User: The target is a bacterial protein called Cytoplasmic protein.

Target sequence: MTTLDELFFRLSRSRFRQRFHLGAKERDYCFSKGKTLIASHATDFIAQRLAPAEPANDGKQTPMRGHPVFIAQHATATCCRGCLEKWHHIGQHRLLSDDEQRYIVEVILRWLENDLLKSP

Starting minibinder sequence: QKIPVKSFKELLELASLMVNLMRKGKLDDELWDEYEMSDEQKDRLLKIITDRMNQDYPKSLFEKYGVEYTDKYKDAENQ

Co-folded model of the target and the binder:
């Protein structure tokens, strides 16, 4: 099993994380914007809102809904630095490296792809 | 052994606890697992939490990306 496969297996065992799904508006947004633009938005969100050593919003880095990426972040525990530490073993109180940011975006995009394959 | 959620009042109390923990960045996923809830109760709980938490963010964040902000909760200033 790859590292991502192990993560997604662990996530499948969390009843809380498994409750997050894209709604019709978020699915339409994904199809309308396309994968490349969604990936660029995810990259921006991670760089601006999570990557700083001390993000400005104490555990409120990510809204619960609106943008499909926000939902994916809650579903994959990439929504705040505390969750990144607990679920992804990425320490707090330091700037996220470029590799860490790319990993987080990859997790988000994989969840989105999987959820979009499910029937609405 | 799970704690039953037998009334809407108890569901609201759980929602308030979870929102408070989330606002502090301290929600543990296992809190959800301590309660016995139907699928309907889980959906309702998550919607309440979502609606409350999204009020913490400026409308401009959502407008920048052309996504909808729940209008009901933009009017929460009346509460």
């Amino acid at each position: 099993m790859t590292t991502l496969d192990e993560l997604f297996f662990r996530l499948s065992r969390s009843r809380f994380r498994q409750r997050f799904h894209l709604g019709a508006k978020e699915r339409d947004y994904c199809f309308s914007k396309g994968k490349t633009l969604i990936a660029s938005h995810a990259t921006d969100f991670i760089a601006q809102r999570l990557a700083p050593a001390e993000p400005a919003n104490d555990g409120k880095q990510t809204p619960m809904r609106g943008h499909p990426v926000f939902i994916a972040q809650h579903a994959t525990a990439t929504c705040c630095r505390g969750c990144l530490e607990k679920w992804h073993h990425i320490g707090q109180h330091r700037l996220l490296s470029d590799d860490e940011q790319r990993y987080i975006v990859e997790v988000i995009l994989r969840w989105l792809e999987n959820d979009l394959l499910k029937s609405p | 052994q799970k704690i039953p959620v037998k009334s809407f009042k108890e569901l609201l109390e759980l929602a308030s606890l979870m929102v408070n923990l989330m606002r502090k960045g301290k929600l543990d996923d296992e809190l959800w697992d301590e309660y016995e809830m139907s699928d309907e109760q889980k959906d309702r709980l998550l919607k309440i939490i979502t609606d409350r938490m999204n009020q913490d963010y400026p409308k401009s964040l959502f407008e920048k990306y052309g996504v909808e902000y729940t209008d009901k909760y933009k009017d929460a200033e009346n509460q």

Expert: All structures and outcomes here are computed predictions, assessed at the binding interface, rather than measurements.

User: What is the expected binding outcome of the binder mutation Phe62→Trp?

Expert: Probably unchanged binding. In helix 4, Phe62 rests against the target's Pro63 and Phe70. The larger tryptophan also reaches Arg65 and Gly66, but binder Tyr57 loses touch with target Thr62. The starting design remains the baseline.

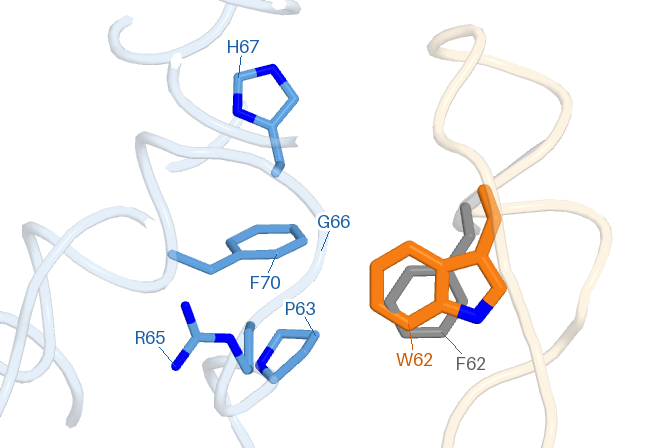
Phe62→Trp near Pro63 and Phe70, with the old side chain gray, the new one orange and target residues blue. The close-ups each come from a single predicted structure, whose polar contacts are dashed; the description keeps to bonds found in a majority of the models.

User: Does Tyr57→Leu strengthen or weaken the complex?

Expert: It is predicted to weaken it. This loop tyrosine lies against the target's Lys60, Thr62 and Pro63, hydrogen-bonding to the backbone of the first two. Leucine keeps only the Pro63 contact, probably covering this stretch less well than a flat ring. Tyrosine stays.

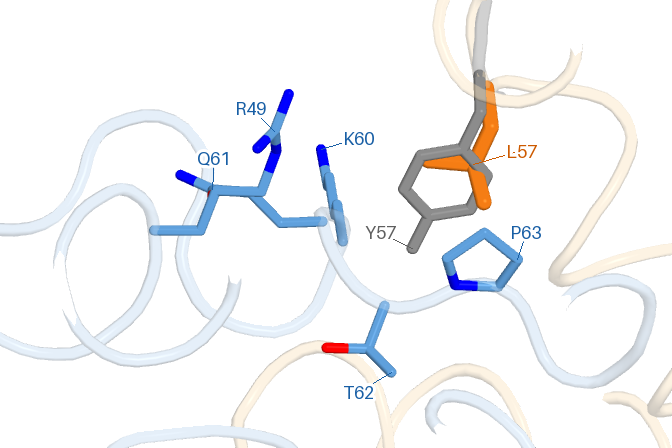
Tyr57→Leu beside target Lys60, Thr62 and Pro63.

User: Characterise the binding outcome of Asp29→Ile.

Expert: Severely impaired binding is predicted. From helix 2, Asp29 forms a salt bridge with target Arg17, hydrogen-bonds to Ser14 and touches Trp87. Isoleucine meets Phe16 and Arg17 but makes neither polar interaction, which likely explains the drop. The baseline stands.

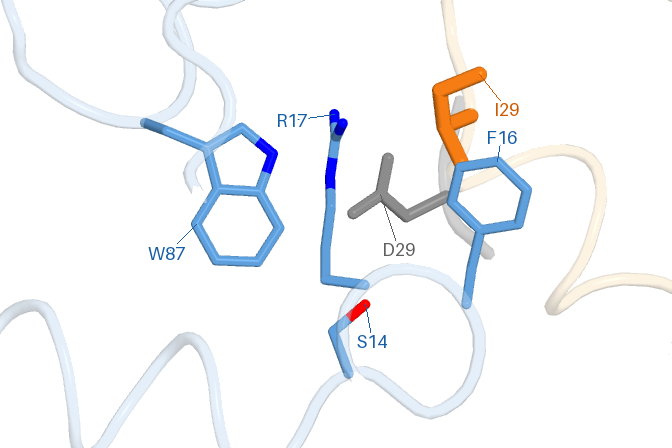
Asp29→Ile among target Ser14, Phe16, Arg17 and Trp87.

User: True or false: compared with the baseline, Asp39→Glu changes binding very little.

Expert: False; predicted binding improves. At this helix 3 position, both acids form a salt bridge and a backbone hydrogen bond with target Arg19. No new contact explains the gain, though the longer side chain may pair the charges more comfortably. Glu39 joins the baseline.

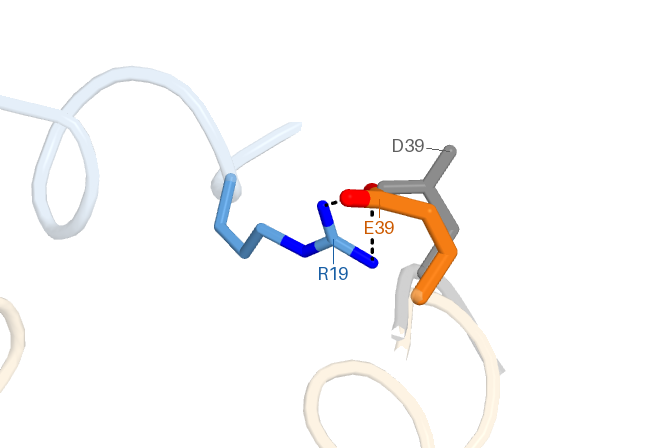
Asp39→Glu beside target Arg19.

User: What outcome is expected from Asn54→Phe?

Expert: Probably greatly diminished binding. Asn54, in helix 3, hydrogen-bonds to the backbone of target Met64 and Arg65. Phenylalanine instead presses against Met64, Phe70 and His74, and the binder shifts position. The bulky ring seems a poor substitute for those bonds, and asparagine stays.

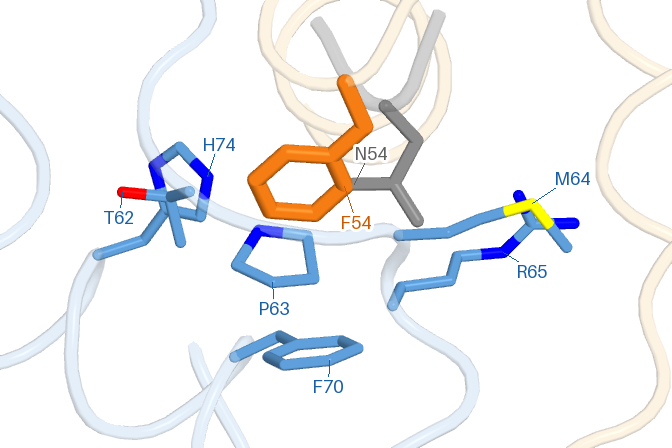
Asn54→Phe near target Met64, Arg65, Phe70 and His74, with the old binder overlaid on the new pose.

User: Does Glu39→Arg strengthen or weaken the complex?

Expert: It weakens the modelled complex. The salt bridge and backbone hydrogen bond with target Arg19 disappear, and binder Lys42 also loses contact with it. The new arginine only grazes Arg19, plausibly because their positive charges repel. Glu39 is retained.

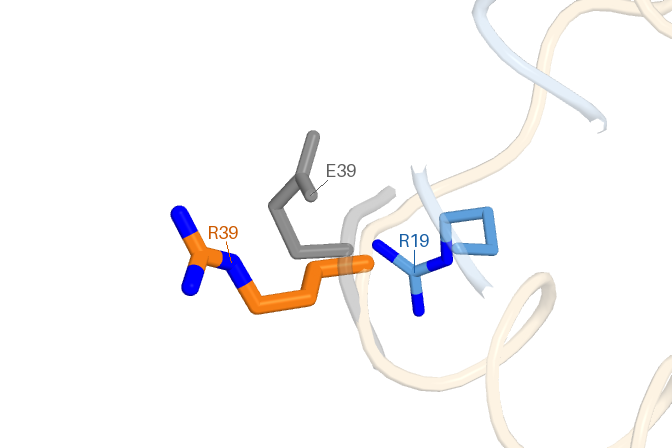
Glu39→Arg next to target Arg19.

User: Characterise the binding outcome of Met18→Arg.

Expert: Predicted binding is heavily impaired. Both side chains reach target Phe16 from helix 1, but with arginine, binder Leu27 leaves that ring and binder Asp28 loses its salt bridge to target Lys86. A charge probably unsettles this hydrophobic patch. Methionine stays.

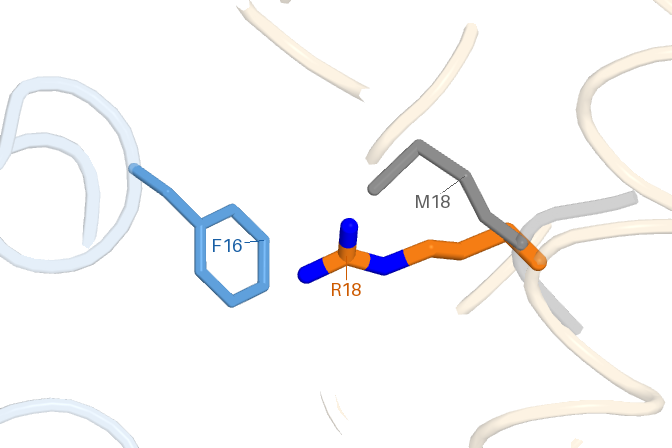
Met18→Arg beside target Phe16.

User: True or false: Lys42→Gln changes binding very little.

Expert: True, as modelled. Lys42, in helix 3, sits near the target's similarly charged Arg15 and Arg19. Glutamine removes that charge, still touches Arg19 and hydrogen-bonds to Arg15. This looks favorable but brings no clear gain, so the baseline keeps lysine.

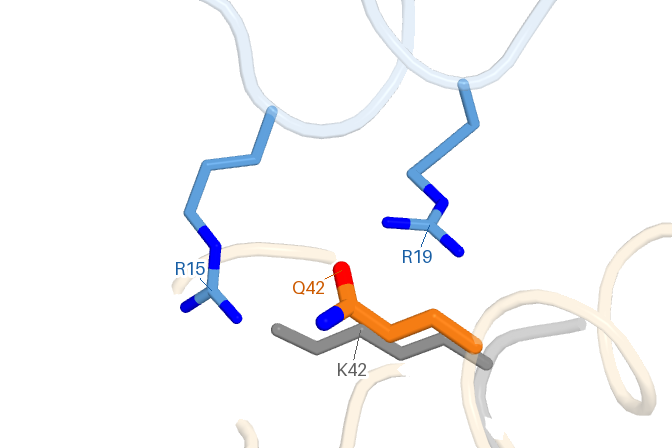
Lys42→Gln near target Arg15 and Arg19.

User: What is the expected outcome of Trp32→Phe?

Expert: Probably unchanged binding. From helix 2, either ring lies against the target's Arg15, Phe16 and Arg19, suggesting that a smaller aromatic surface is enough. Trp32 stays.

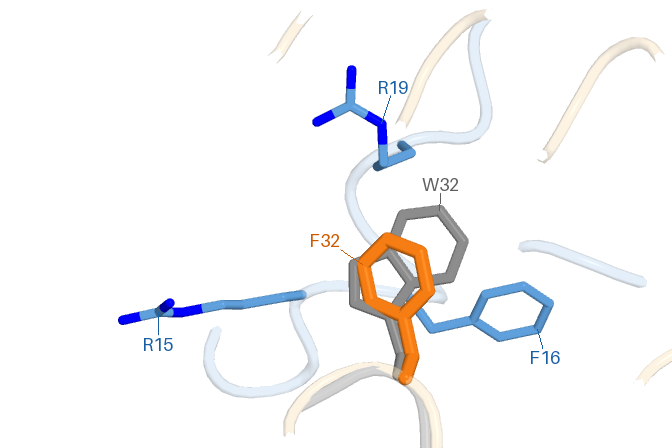
Trp32→Phe against target Arg15, Phe16 and Arg19.

User: Does Gly25→Lys strengthen or weaken the complex?

Expert: It is expected to weaken it. This loop glycine only brushes the target's Gly59, Cys80 and Gly82. Lysine rests on Asp58 and Gly59, adding a salt bridge to Asp58 and a hydrogen bond to Gln92. These gains don't explain the decline; perhaps the loop needs glycine's backbone freedom. Glycine remains.

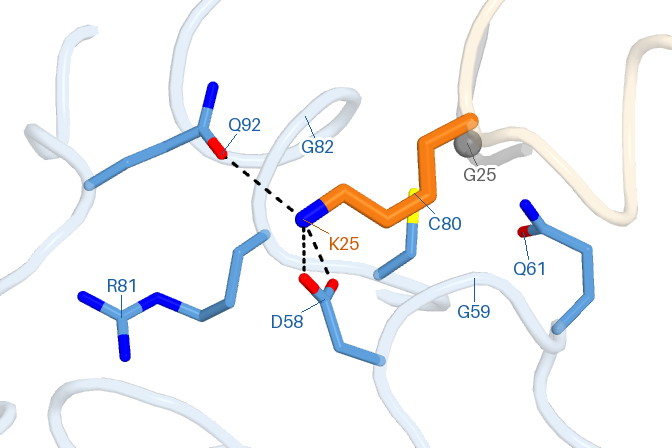
Gly25→Lys near target Asp58, Gly59 and Gln92.

User: Characterise the binding outcome of Val67→Gln.

Expert: Computed binding is sharply impaired. The loop valine nestles against the target's Tyr29, Gly66 and His67, whereas glutamine finds no lasting contact. Binder Tyr65 also loses its backbone hydrogen bond to Tyr29 and its contact with His67. A compact hydrophobic residue seems to secure this region, and valine stays.

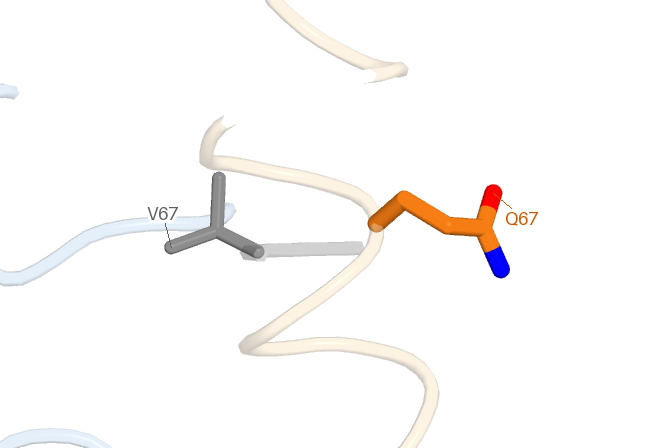
Val67→Gln, with the old binder superimposed on the new pose.

User: True or false: Tyr57→Phe changes binding very little.

Expert: False; modelled binding improves. Removing the hydroxyl gives up the hydrogen bonds to the target backbone, but the ring still covers Lys60, Thr62 and Pro63 and now meets Gln61. Together with the leucine round, this suggests that the ring matters more than those bonds. Phe57 joins Glu39 in the baseline.

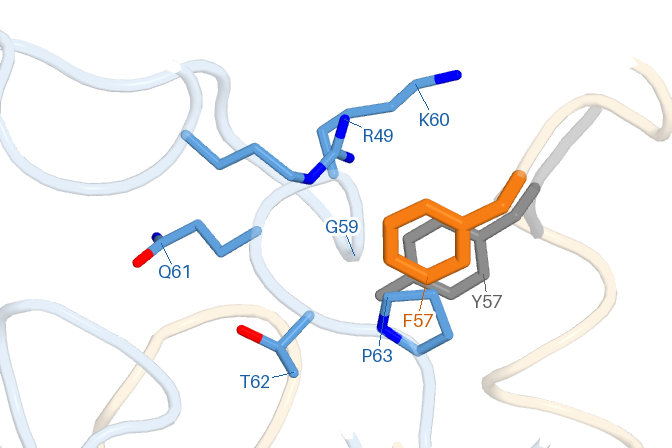
Tyr57→Phe alongside target Lys60, Gln61, Thr62 and Pro63.

User: What outcome is expected from Asp33→Thr?

Expert: Probably diminished binding. Asp33, in helix 2, just skims target Arg15, and threonine makes no consistent contact. Direct contacts explain little, though longer-range attraction to the arginine may be lost. Aspartate stays.

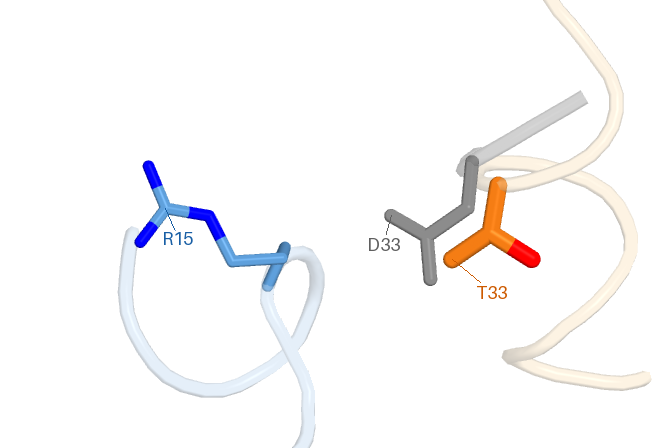
Asp33→Thr near target Arg15.

User: Does Asp29→Gln strengthen or weaken the complex?

Expert: It weakens it in the prediction. Glutamine still touches the target's Phe16 and Trp87 and adds a hydrogen bond to Trp87. Like isoleucine, however, it loses the Arg17 salt bridge and Ser14 hydrogen bond, so polarity alone appears insufficient. Asp29 is kept.

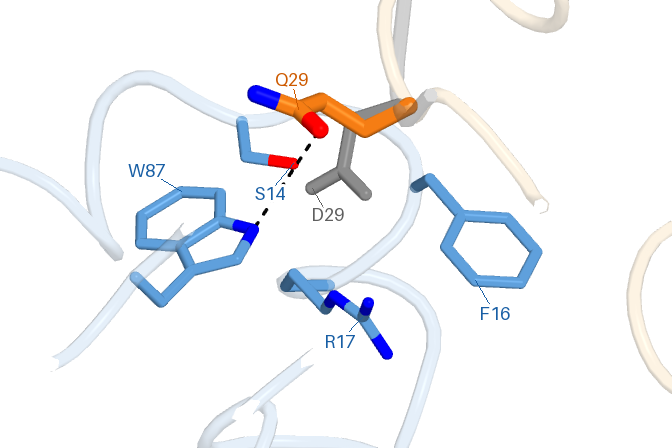
Asp29→Gln among target Ser14, Phe16, Arg17 and Trp87.

User: Characterise the binding outcome of Glu39→Trp.

Expert: Predicted binding is about unchanged. Tryptophan lies against target Arg19, giving up the salt bridge and backbone hydrogen bond, while other contacts rearrange. Aromatic rings can interact favorably with arginine, which may compensate in a way that a positive charge here cannot. Glu39 remains.

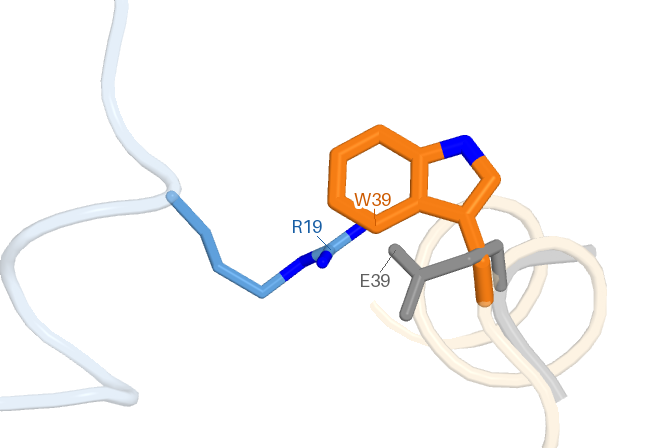
Glu39→Trp beside target Arg19.

User: True or false: Phe62→Tyr changes binding very little.

Expert: True, according to the prediction. Tyrosine keeps the contact with target Pro63 but loses Phe70. All three aromatics tried here touch Pro63 and fare alike, so that may be the more important contact. Phenylalanine stays.

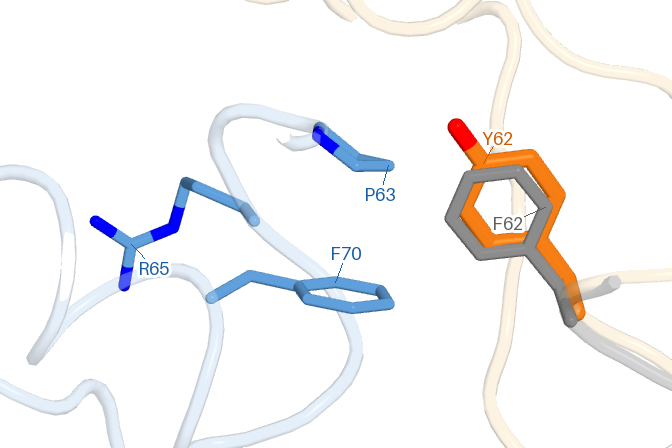
Phe62→Tyr near target Pro63, Arg65 and Phe70.

User: What is the expected outcome of Asp51→Tyr?

Expert: Probably improved binding. Neither residue at this helix 3 position stays in contact with the target, and binder Glu39 loses its backbone hydrogen bond to target Arg19. The contacts leave the gain unexplained. Tyr51 enters the baseline.

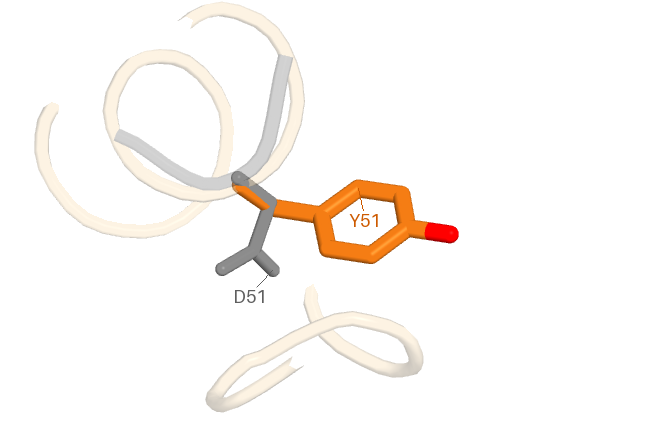
Asp51→Tyr on the binder.

User: Does Phe57→His strengthen or weaken the complex?

Expert: It is predicted to do neither. Histidine keeps the target's Thr62 and Pro63 contacts, loses Gln61, and hydrogen-bonds to Arg49 and the Lys60 backbone. Again a flat ring seems to suffice, with no net benefit from added hydrogen bonds. Phe57 stays.

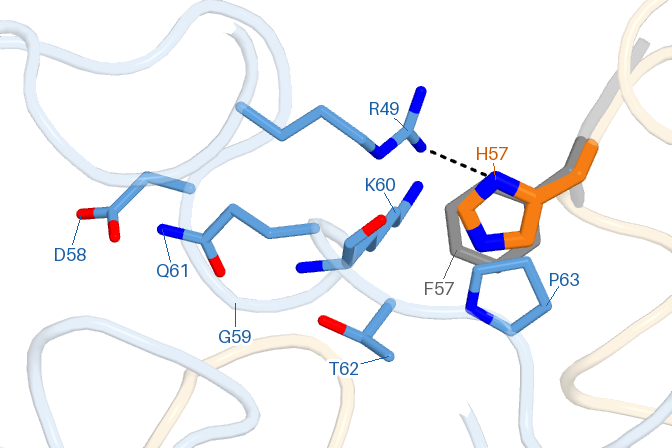
Phe57→His near target Arg49, Lys60, Thr62 and Pro63.

User: Which design ranks best overall?

Expert: The one combining Asp39→Glu, Tyr57→Phe and Asp51→Tyr. Its interface is confidently modelled, and its predicted binding is far better than the starting design's.

Its sequence: QKIPVKSFKELLELASLMVNLMRKGKLDDELWDEYEMSEEQKDRLLKIITYRMNQDFPKSLFEKYGVEYTDKYKDAENQ

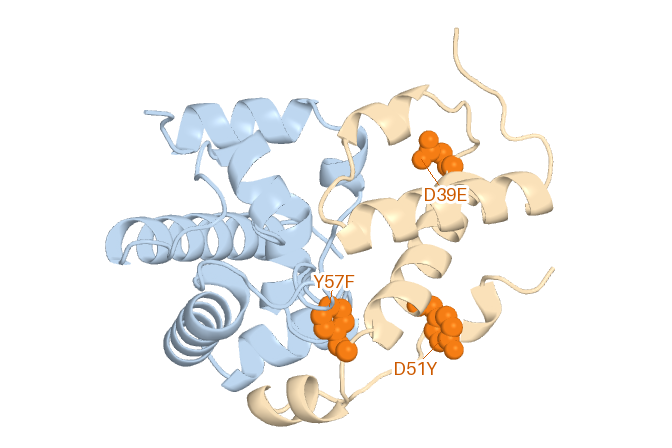
The final complex, with the target pale blue, the binder pale orange and side chains that differ from the start as orange spheres.

User: What does this target want from a binder?

Expert: The predictions favor short polar side chains at two anchors: Asp29 for the target's Ser14 and Arg17, and Asn54 for the backbone of its Met64 and Arg65. They also favor hydrophobic ones at Met18, against target Phe16, and Val67, against target Tyr29, Gly66 and His67. The largest predicted losses come from replacing those anchors with hydrophobic residues or making those hydrophobic sites charged or polar.

Aromatic rings suit binder positions 32, 57 and 62, with some freedom in which ring. At 57, along the target's Gln61 to Pro63 loop, phenylalanine or histidine does best and leucine does poorly. Facing target Arg19, position 39 favors glutamate, accepts tryptophan and disfavors arginine. The predictions also favor the binder's Gly25, Asp33 and Tyr51 despite their minimal contact with the target, so added contacts alone are an unreliable guide to a better design.